The binder covers a surface of a DUF4177 domain-containing protein from Actinomycetes, made of a helix and the neighboring strands. Hydrophobic side chains lie there among arginines and glutamates.

Target sequence: MAEYETHQLQLPRTVSRRVVRQLLVDRAERGGWELLRVRVHPDGRRVVTLRRRIIRVTKTMPPTGAWASAL

Starting minibinder, 93 residues: QEEEEEADFVDYGKLIALLNAFLKATSRRERRRVRRLLLRFARRHLSRRDFRRVRRLLRRIRGGNPSNEEKYDLVLDFIDIFEPVFRRRRRAR

The predicted pose of the binder on its target:
Amino acid sequence: MAEYETHQLQLPRTVSRRVVRQLLVDRAERGGWELLRVRVHPDGRRVVTLRRRIIRVTKTMPPTGAWASAL
Amino acid sequence: QEEEEEADFVDYGKLIALLNAFLKATSRRERRRVRRLLLRFARRHLSRRDFRRVRRLLRRIRGGNPSNEEKYDLVLDFIDIFEPVFRRRRRAR
Repeated sequence: MAEYETHQLQLPRTVSRRVVRQLLVDRAERGGWELLRVRVHPDGRRVVTLRRRIIRVTKTMPPTGAWASAL
Repeated sequence: QEEEEEADFVDYGKLIALLNAFLKATSRRERRRVRRLLLRFARRHLSRRDFRRVRRLLRRIRGGNPSNEEKYDLVLDFIDIFEPVFRRRRRAR
């Protein structure tokens, strides 16, 4: 079954659009976050909701000691 | 406020889906298709003046391979244009 996590950003009107753009780009490139909703409130506040799919598969190897691997 | 968000969900959801398709488009052919769909959606929902604003925004990236920064900048411009229209529709009820 597909599971999703969401992340919401509360952005006051004093946060410039360029900064908002950079935040969205960073979340997309670094975490695979995609846009779910952007609400622009009358006072200029933006509320951005992002979504990312959590894929549950059998873990191949959880490497807590990867530093010791000689293979 | 929750009621307002749900009443807007279908049309706003279509806008978000089109914007995500634009963000994910990897070929010139895909971008052209999404551009056409965005323009049709804009014509249905916006005044003639706002529609021309959307068309002008899309024209700025027509000939290139836009960066993610350029794509998201455009996305934010679309949301700024569309949000007041959908907000006004909620109030007109």

Binder helix 5 runs along the target helix and on to the strands, while helix 2 meets the strands. All structures and outcomes here are calculated, and only experiments could confirm them. Swaps are always in the binder, and target residues are identified as such.

## Design 1: helix 1

E5->R reverses a charge that has no steady contact with the target. Predicted binding is about unchanged, so the start remains the running best. The arginine finds no partner either, which probably explains the indifference.

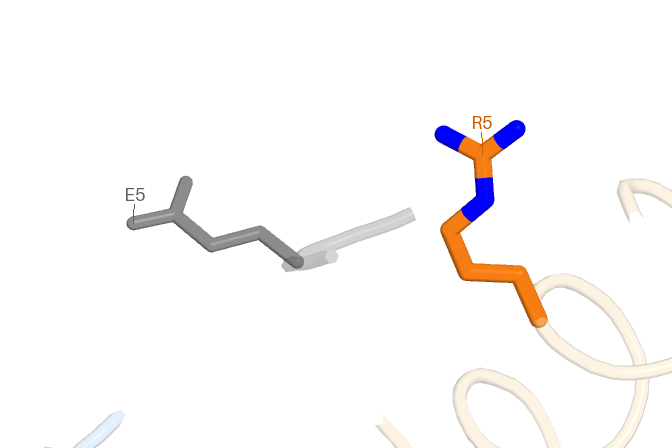
E5->R, with no target residue near enough to draw; close-ups show old side chains in gray, new ones in orange and target residues in blue. Dashes in these pictures mark polar contacts in a single prediction; the discussion ignores those that don't recur across predictions.

## Design 2: helices 2 and 5

In N20->Y + L76->Y + R90->D, the asparagine hydrogen-bonds to the backbone of target L35, the leucine rests against target R17, V20, R21 and L24, and the arginine sits near the like charge of target R39. This design is expected to be a far weaker binder. No reliable pose emerges. Either tyrosine may crowd a close fit, but the swaps cannot be separated.

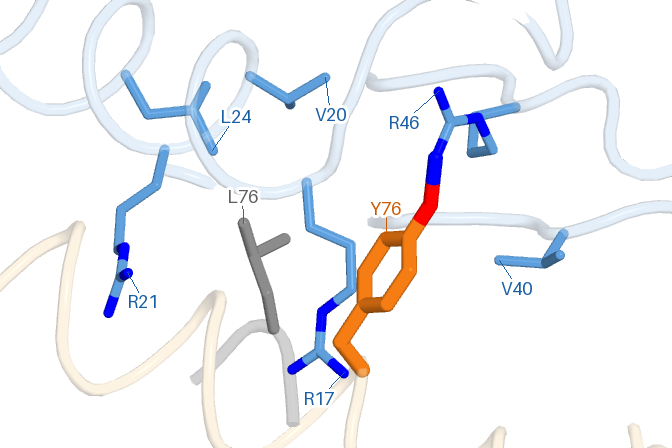
L76->Y with target R17, V20, R21 and L24.

## Design 3: facing the strands

K24->S + E83->T + R90->M replaces a salt bridge to target E34, packing against target V40, and the charge near target R39. The calculation disfavors it. S24 and M90 make no steady contact, and T83 only grazes target V40. Binder D8 and F9 gain contacts, which apparently do not make up for these losses.

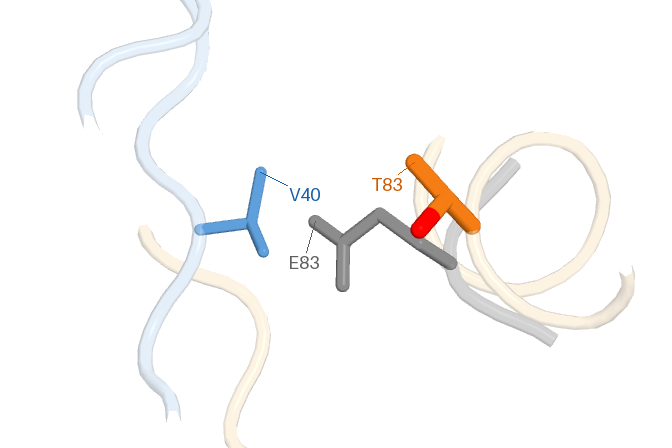
E83->T beside target V40.

## Design 4: positions 8, 11 and 83

D8->P + D11->I + E83->A changes two aspartates with no steady target contact and the glutamate lying against target V40. The combination is predicted to weaken binding. None of the new residues engages the target, and binder R87 leaves target P42. Shortening position 83 is a plausible cause, though it is not isolated here.

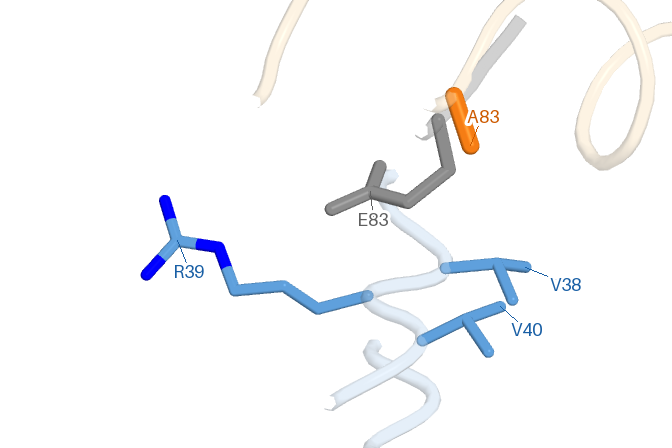
E83->A with target V38, R39 and V40.

## Design 5: the loop before helix 2

V10->D puts a charge in place of a valine that has no lasting target contact. The design is expected to be a stronger binder and becomes the running best. D10 makes no steady contact either, so the contacts do not explain the gain. Aspartate often stabilizes the start of a helix, which is one possibility.

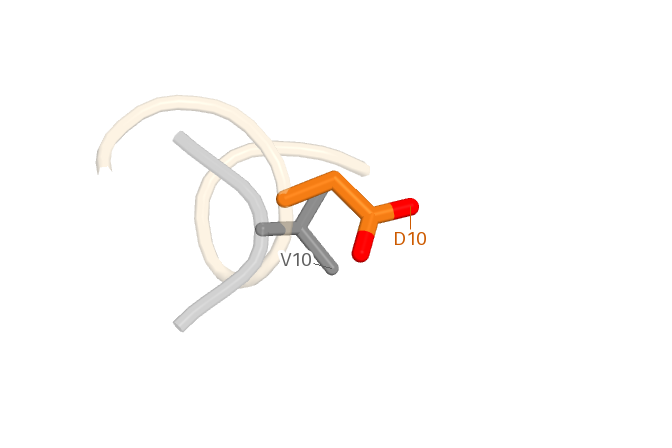
V10->D, with no target residue close enough to draw.

## Design 6: polar contacts

N20->I + K24->R + D80->Q alters the hydrogen bond to the backbone of target L35, the salt bridge to target E34, and the salt bridges to target R17 and R46. By the model, this design is much less likely to bind. Its placement is uncertain. Isoleucine cannot supply the side-chain hydrogen bond and glutamine lacks the charge, so either loss could matter.

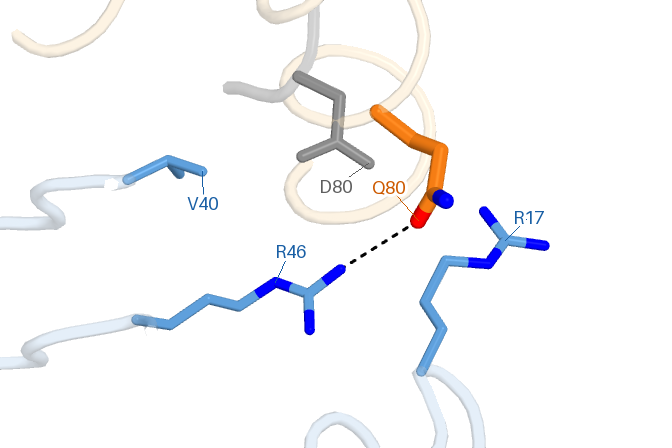
D80->Q with target R17, V40 and R46.

## Design 7: positions 10, 54 and 69

D10->V + V54->F + E69->A changes two residues without steady target contacts, plus a glutamate that lies against target R21 and V25, near target E29. Binding is predicted to weaken. V10 forms a backbone hydrogen bond with target V40, F54 finds no partner, and A69 hardly reaches target R21 and V25. Undoing the earlier favorable swap and thinning the packing may both contribute.

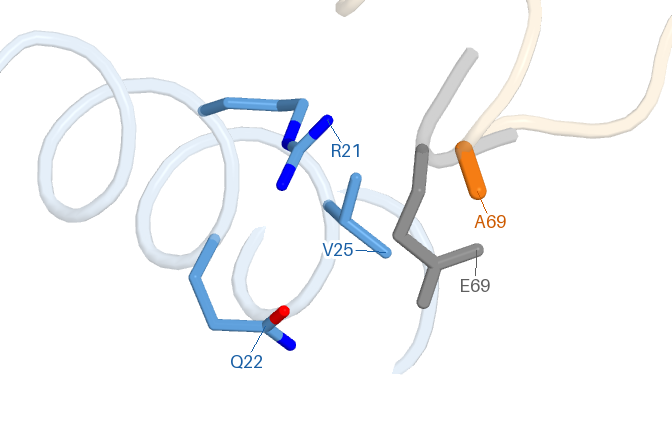
E69->A with target R21, Q22 and V25.

## Design 8: position 72

Y72->I replaces a ring that covers target R21, L24, V25 and A28. This single swap is strongly disfavored by the calculation. Isoleucine keeps the other contacts but misses target A28. Hydrophobicity alone seems insufficient here, and the tyrosine's reach and flat shape probably matter.

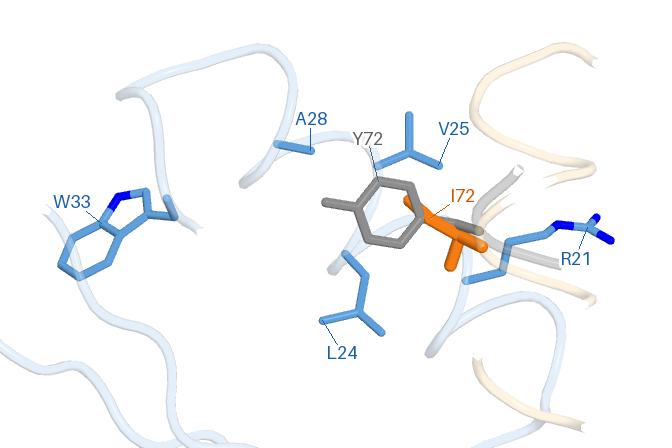
Y72->I with target R21, L24, V25, A28 and W33.

## Design 9: positions 12, 83 and 85

In Y12->D + E83->A + V85->A, the tyrosine packs against target R37 and hydrogen-bonds to the backbone of target V38. The glutamate touches target R39 and V40, and the valine has no steady contact. The model makes this design less likely to bind. D12 forms no salt bridge with target R37 and loses the tyrosine's contacts, while A83 keeps only target V40. Reduced coverage of the strand is the likely cost.

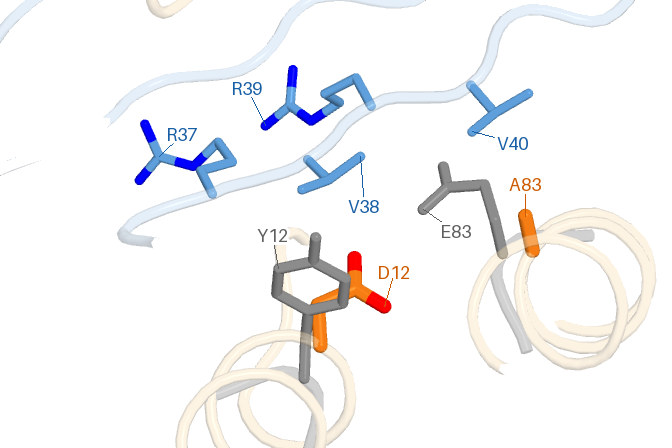
Y12->D and E83->A along target R37, V38, R39 and V40.

## Design 10: along helix 5

N68->D + D77->W + I79->V changes a hydrogen bond to target E29, a salt bridge to target R17, and packing against target V38. A weaker binder is expected. D68 sets a negative charge beside target E29, W77 trades the salt bridge for packing, and V79 still touches target V38. Poorer charge pairing may be responsible, although binder E69 gains a bridge to target R21.

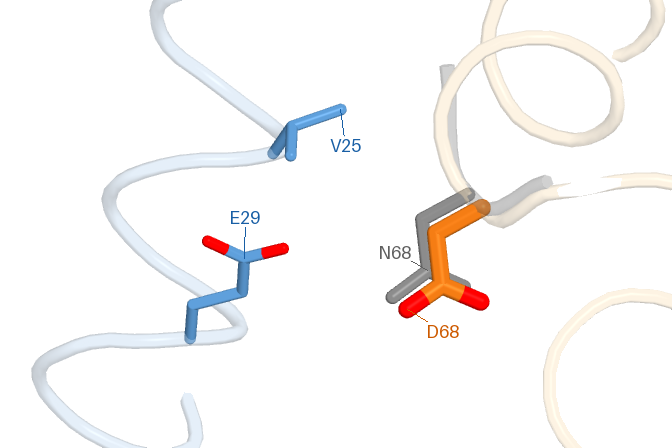
N68->D with target V25 and E29.

## Design 11: positions 77, 87 and 90

In D77->E + R87->A + R90->N, the aspartate pairs with target R17. R87 hydrogen-bonds to the backbone of target V40 and leans on target P42, while R90 lies against target R39. The swaps are predicted to weaken binding greatly. E77 scarcely touches target R17 despite keeping its charge, and A87 and N90 lose contact. Helix 5 probably suffers from loosening at both sites.

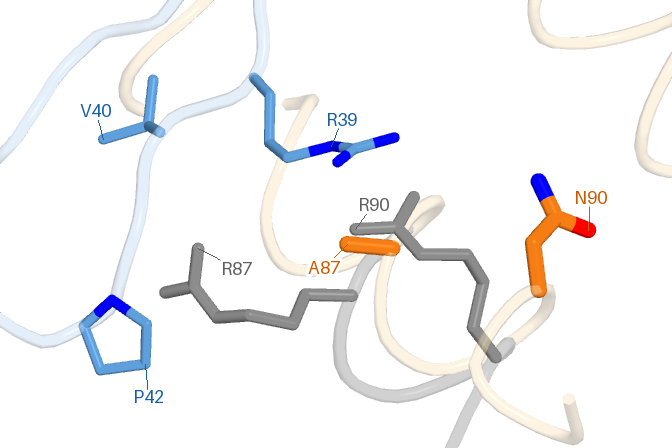
R87->A and R90->N with target R39, V40 and P42.

## Design 12: tyrosines and an arginine

Y12->V + Y72->F + R87->M replaces the residues lying against target R37, the target helix and target P42, respectively. The calculation strongly disfavors the result. It yields no dependable pose. Valine and methionine cannot reproduce the side-chain hydrogen bonds to the backbone of target V38 and V40, so the phenylalanine cannot be judged on its own.

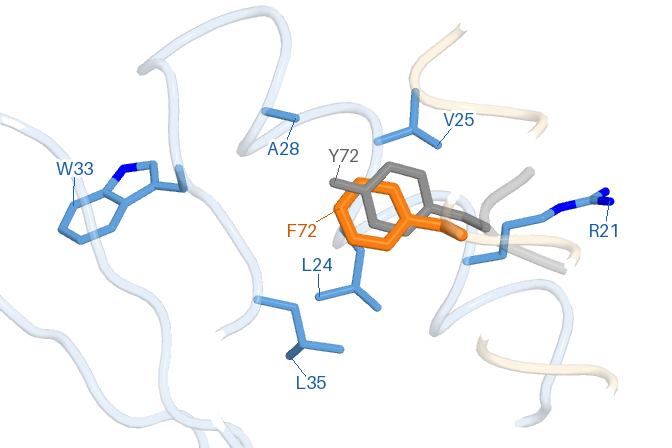
Y72->F with target R21, L24, V25 and A28.

## Design 13: position 83

E83->D shortens the side chain resting on target R39 and V40 while keeping its charge. The design is less likely to bind, by the model. Aspartate only brushes target V38, R39 and V40, and binder R87 loses its contact with target P42. Reach appears to matter here, consistent with the earlier threonine and alanine designs.

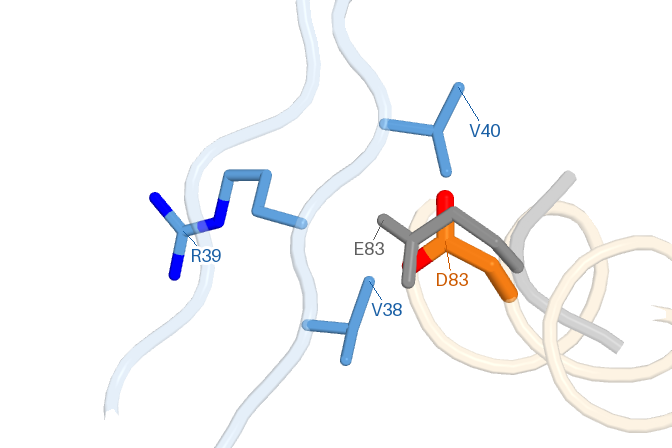
E83->D with target V38, R39 and V40.

## Design 14: positions 76, 77 and 90

L76->E + D77->G + R90->Y replaces the leucine against the target helix, the salt bridge to target R17, and the arginine against target R39. The expected result is a much weaker binder. The model cannot place it with confidence. A charge beside target V20 and L24 could be costly, and glycine both removes the bridge and may loosen the helix.

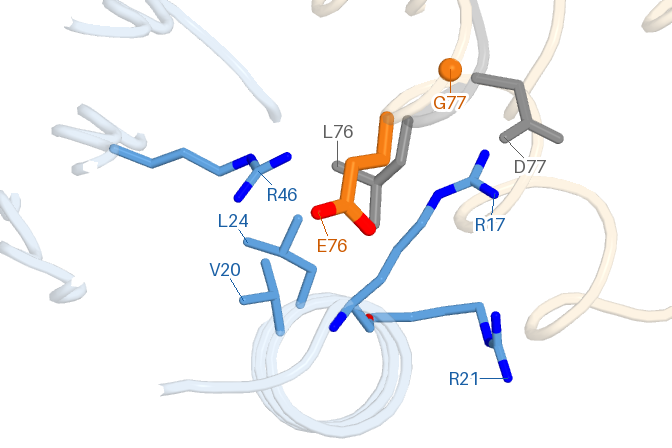
L76->E and D77->G with target R17, V20, R21 and L24.

## Design 15: the middle of helix 5

L76->Q + D80->W + E83->Y changes the same leucine, the aspartate paired with target R17 and R46, and the glutamate on target R39 and V40. A large weakening of binding is predicted. Q76 hydrogen-bonds to the backbone of target R17 but leaves target R21 and L24, while W80 packs against target V40 without salt bridges. Y83 keeps its packing and bonds to the backbone of target V40, as binder R87 loses that bond. The new contacts seem poor substitutes for the old.

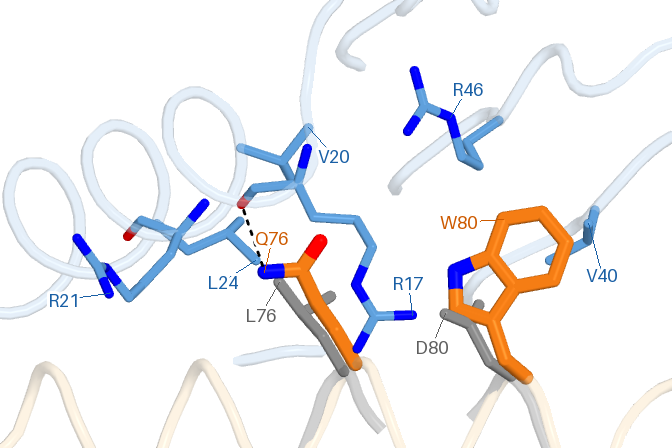
L76->Q and D80->W with target R17, V20, L24, V40 and R46.

## Design 16: positions 8, 13 and 38

D8->P + G13->P + L38->F changes residues in the loop, helix 2 and helix 3, none in steady contact with the target. The calculation favors this design, which becomes the running best. The new residues make no steady contacts either, but binder I16 and L23 now pack against target L35, and binder N20 against target E34. Binder D80 loses its bridge to target R46. The prolines may stiffen the start of helix 2, or the phenylalanine may adjust internal packing, but no swap can take sole credit.

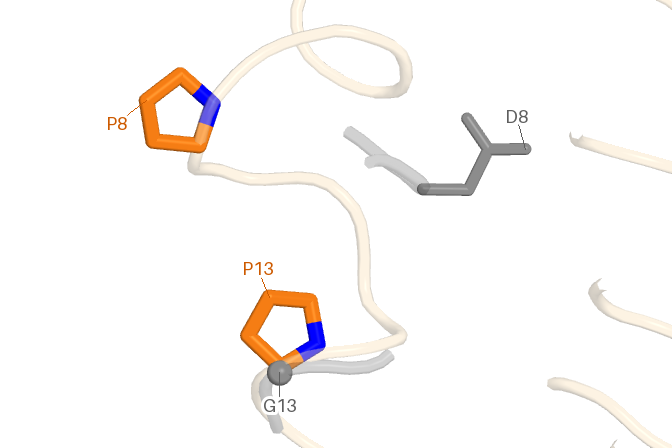
D8->P and G13->P, with no target residue close enough to draw.

## What the predictions favor

The best design overall is design 16, carrying D8->P + V10->D + G13->P + L38->F. It has a confidently modelled interface and is expected to be a stronger binder than the start.

Final sequence: QEEEEEAPFDDYPKLIALLNAFLKATSRRERRRVRRLFLRFARRHLSRRDFRRVRRLLRRIRGGNPSNEEKYDLVLDFIDIFEPVFRRRRRAR

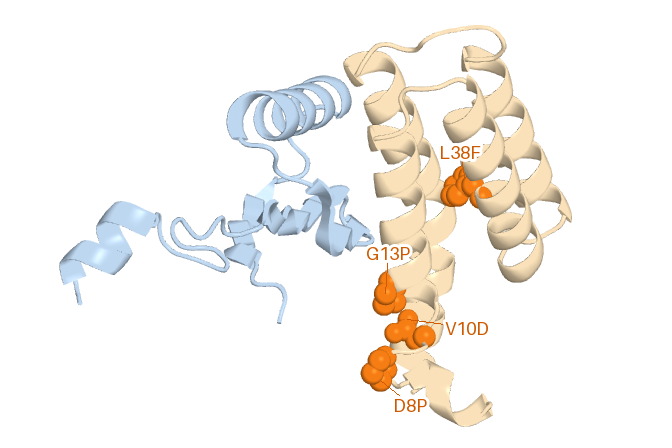
The final complex, with the target in pale blue, the binder in pale orange and side chains that differ from the start as orange spheres.

Against the target helix, the predictions favor the broad ring of binder Y72, hydrophobic L76, aspartates at 77 and 80 facing target R17, and neutral N68 beside target E29. Along the target strands, they favor binder Y12, N20 and R87 for backbone hydrogen bonds, I16 and L23 for hydrophobic packing, K24 opposite target E34, and the reach of E83. Single swaps support Y72 and E83 directly, while the rest is inferred from contacts and combined swaps.

The calculations argue against shortening positions 72 or 83 and, less directly, against polar or bulkier residues at 76, giving up the salt bridges to target R17, or placing an acid at 68. Both predicted gains come from keeping the contact residues and changing positions outside the interface, mostly near the start of helix 2.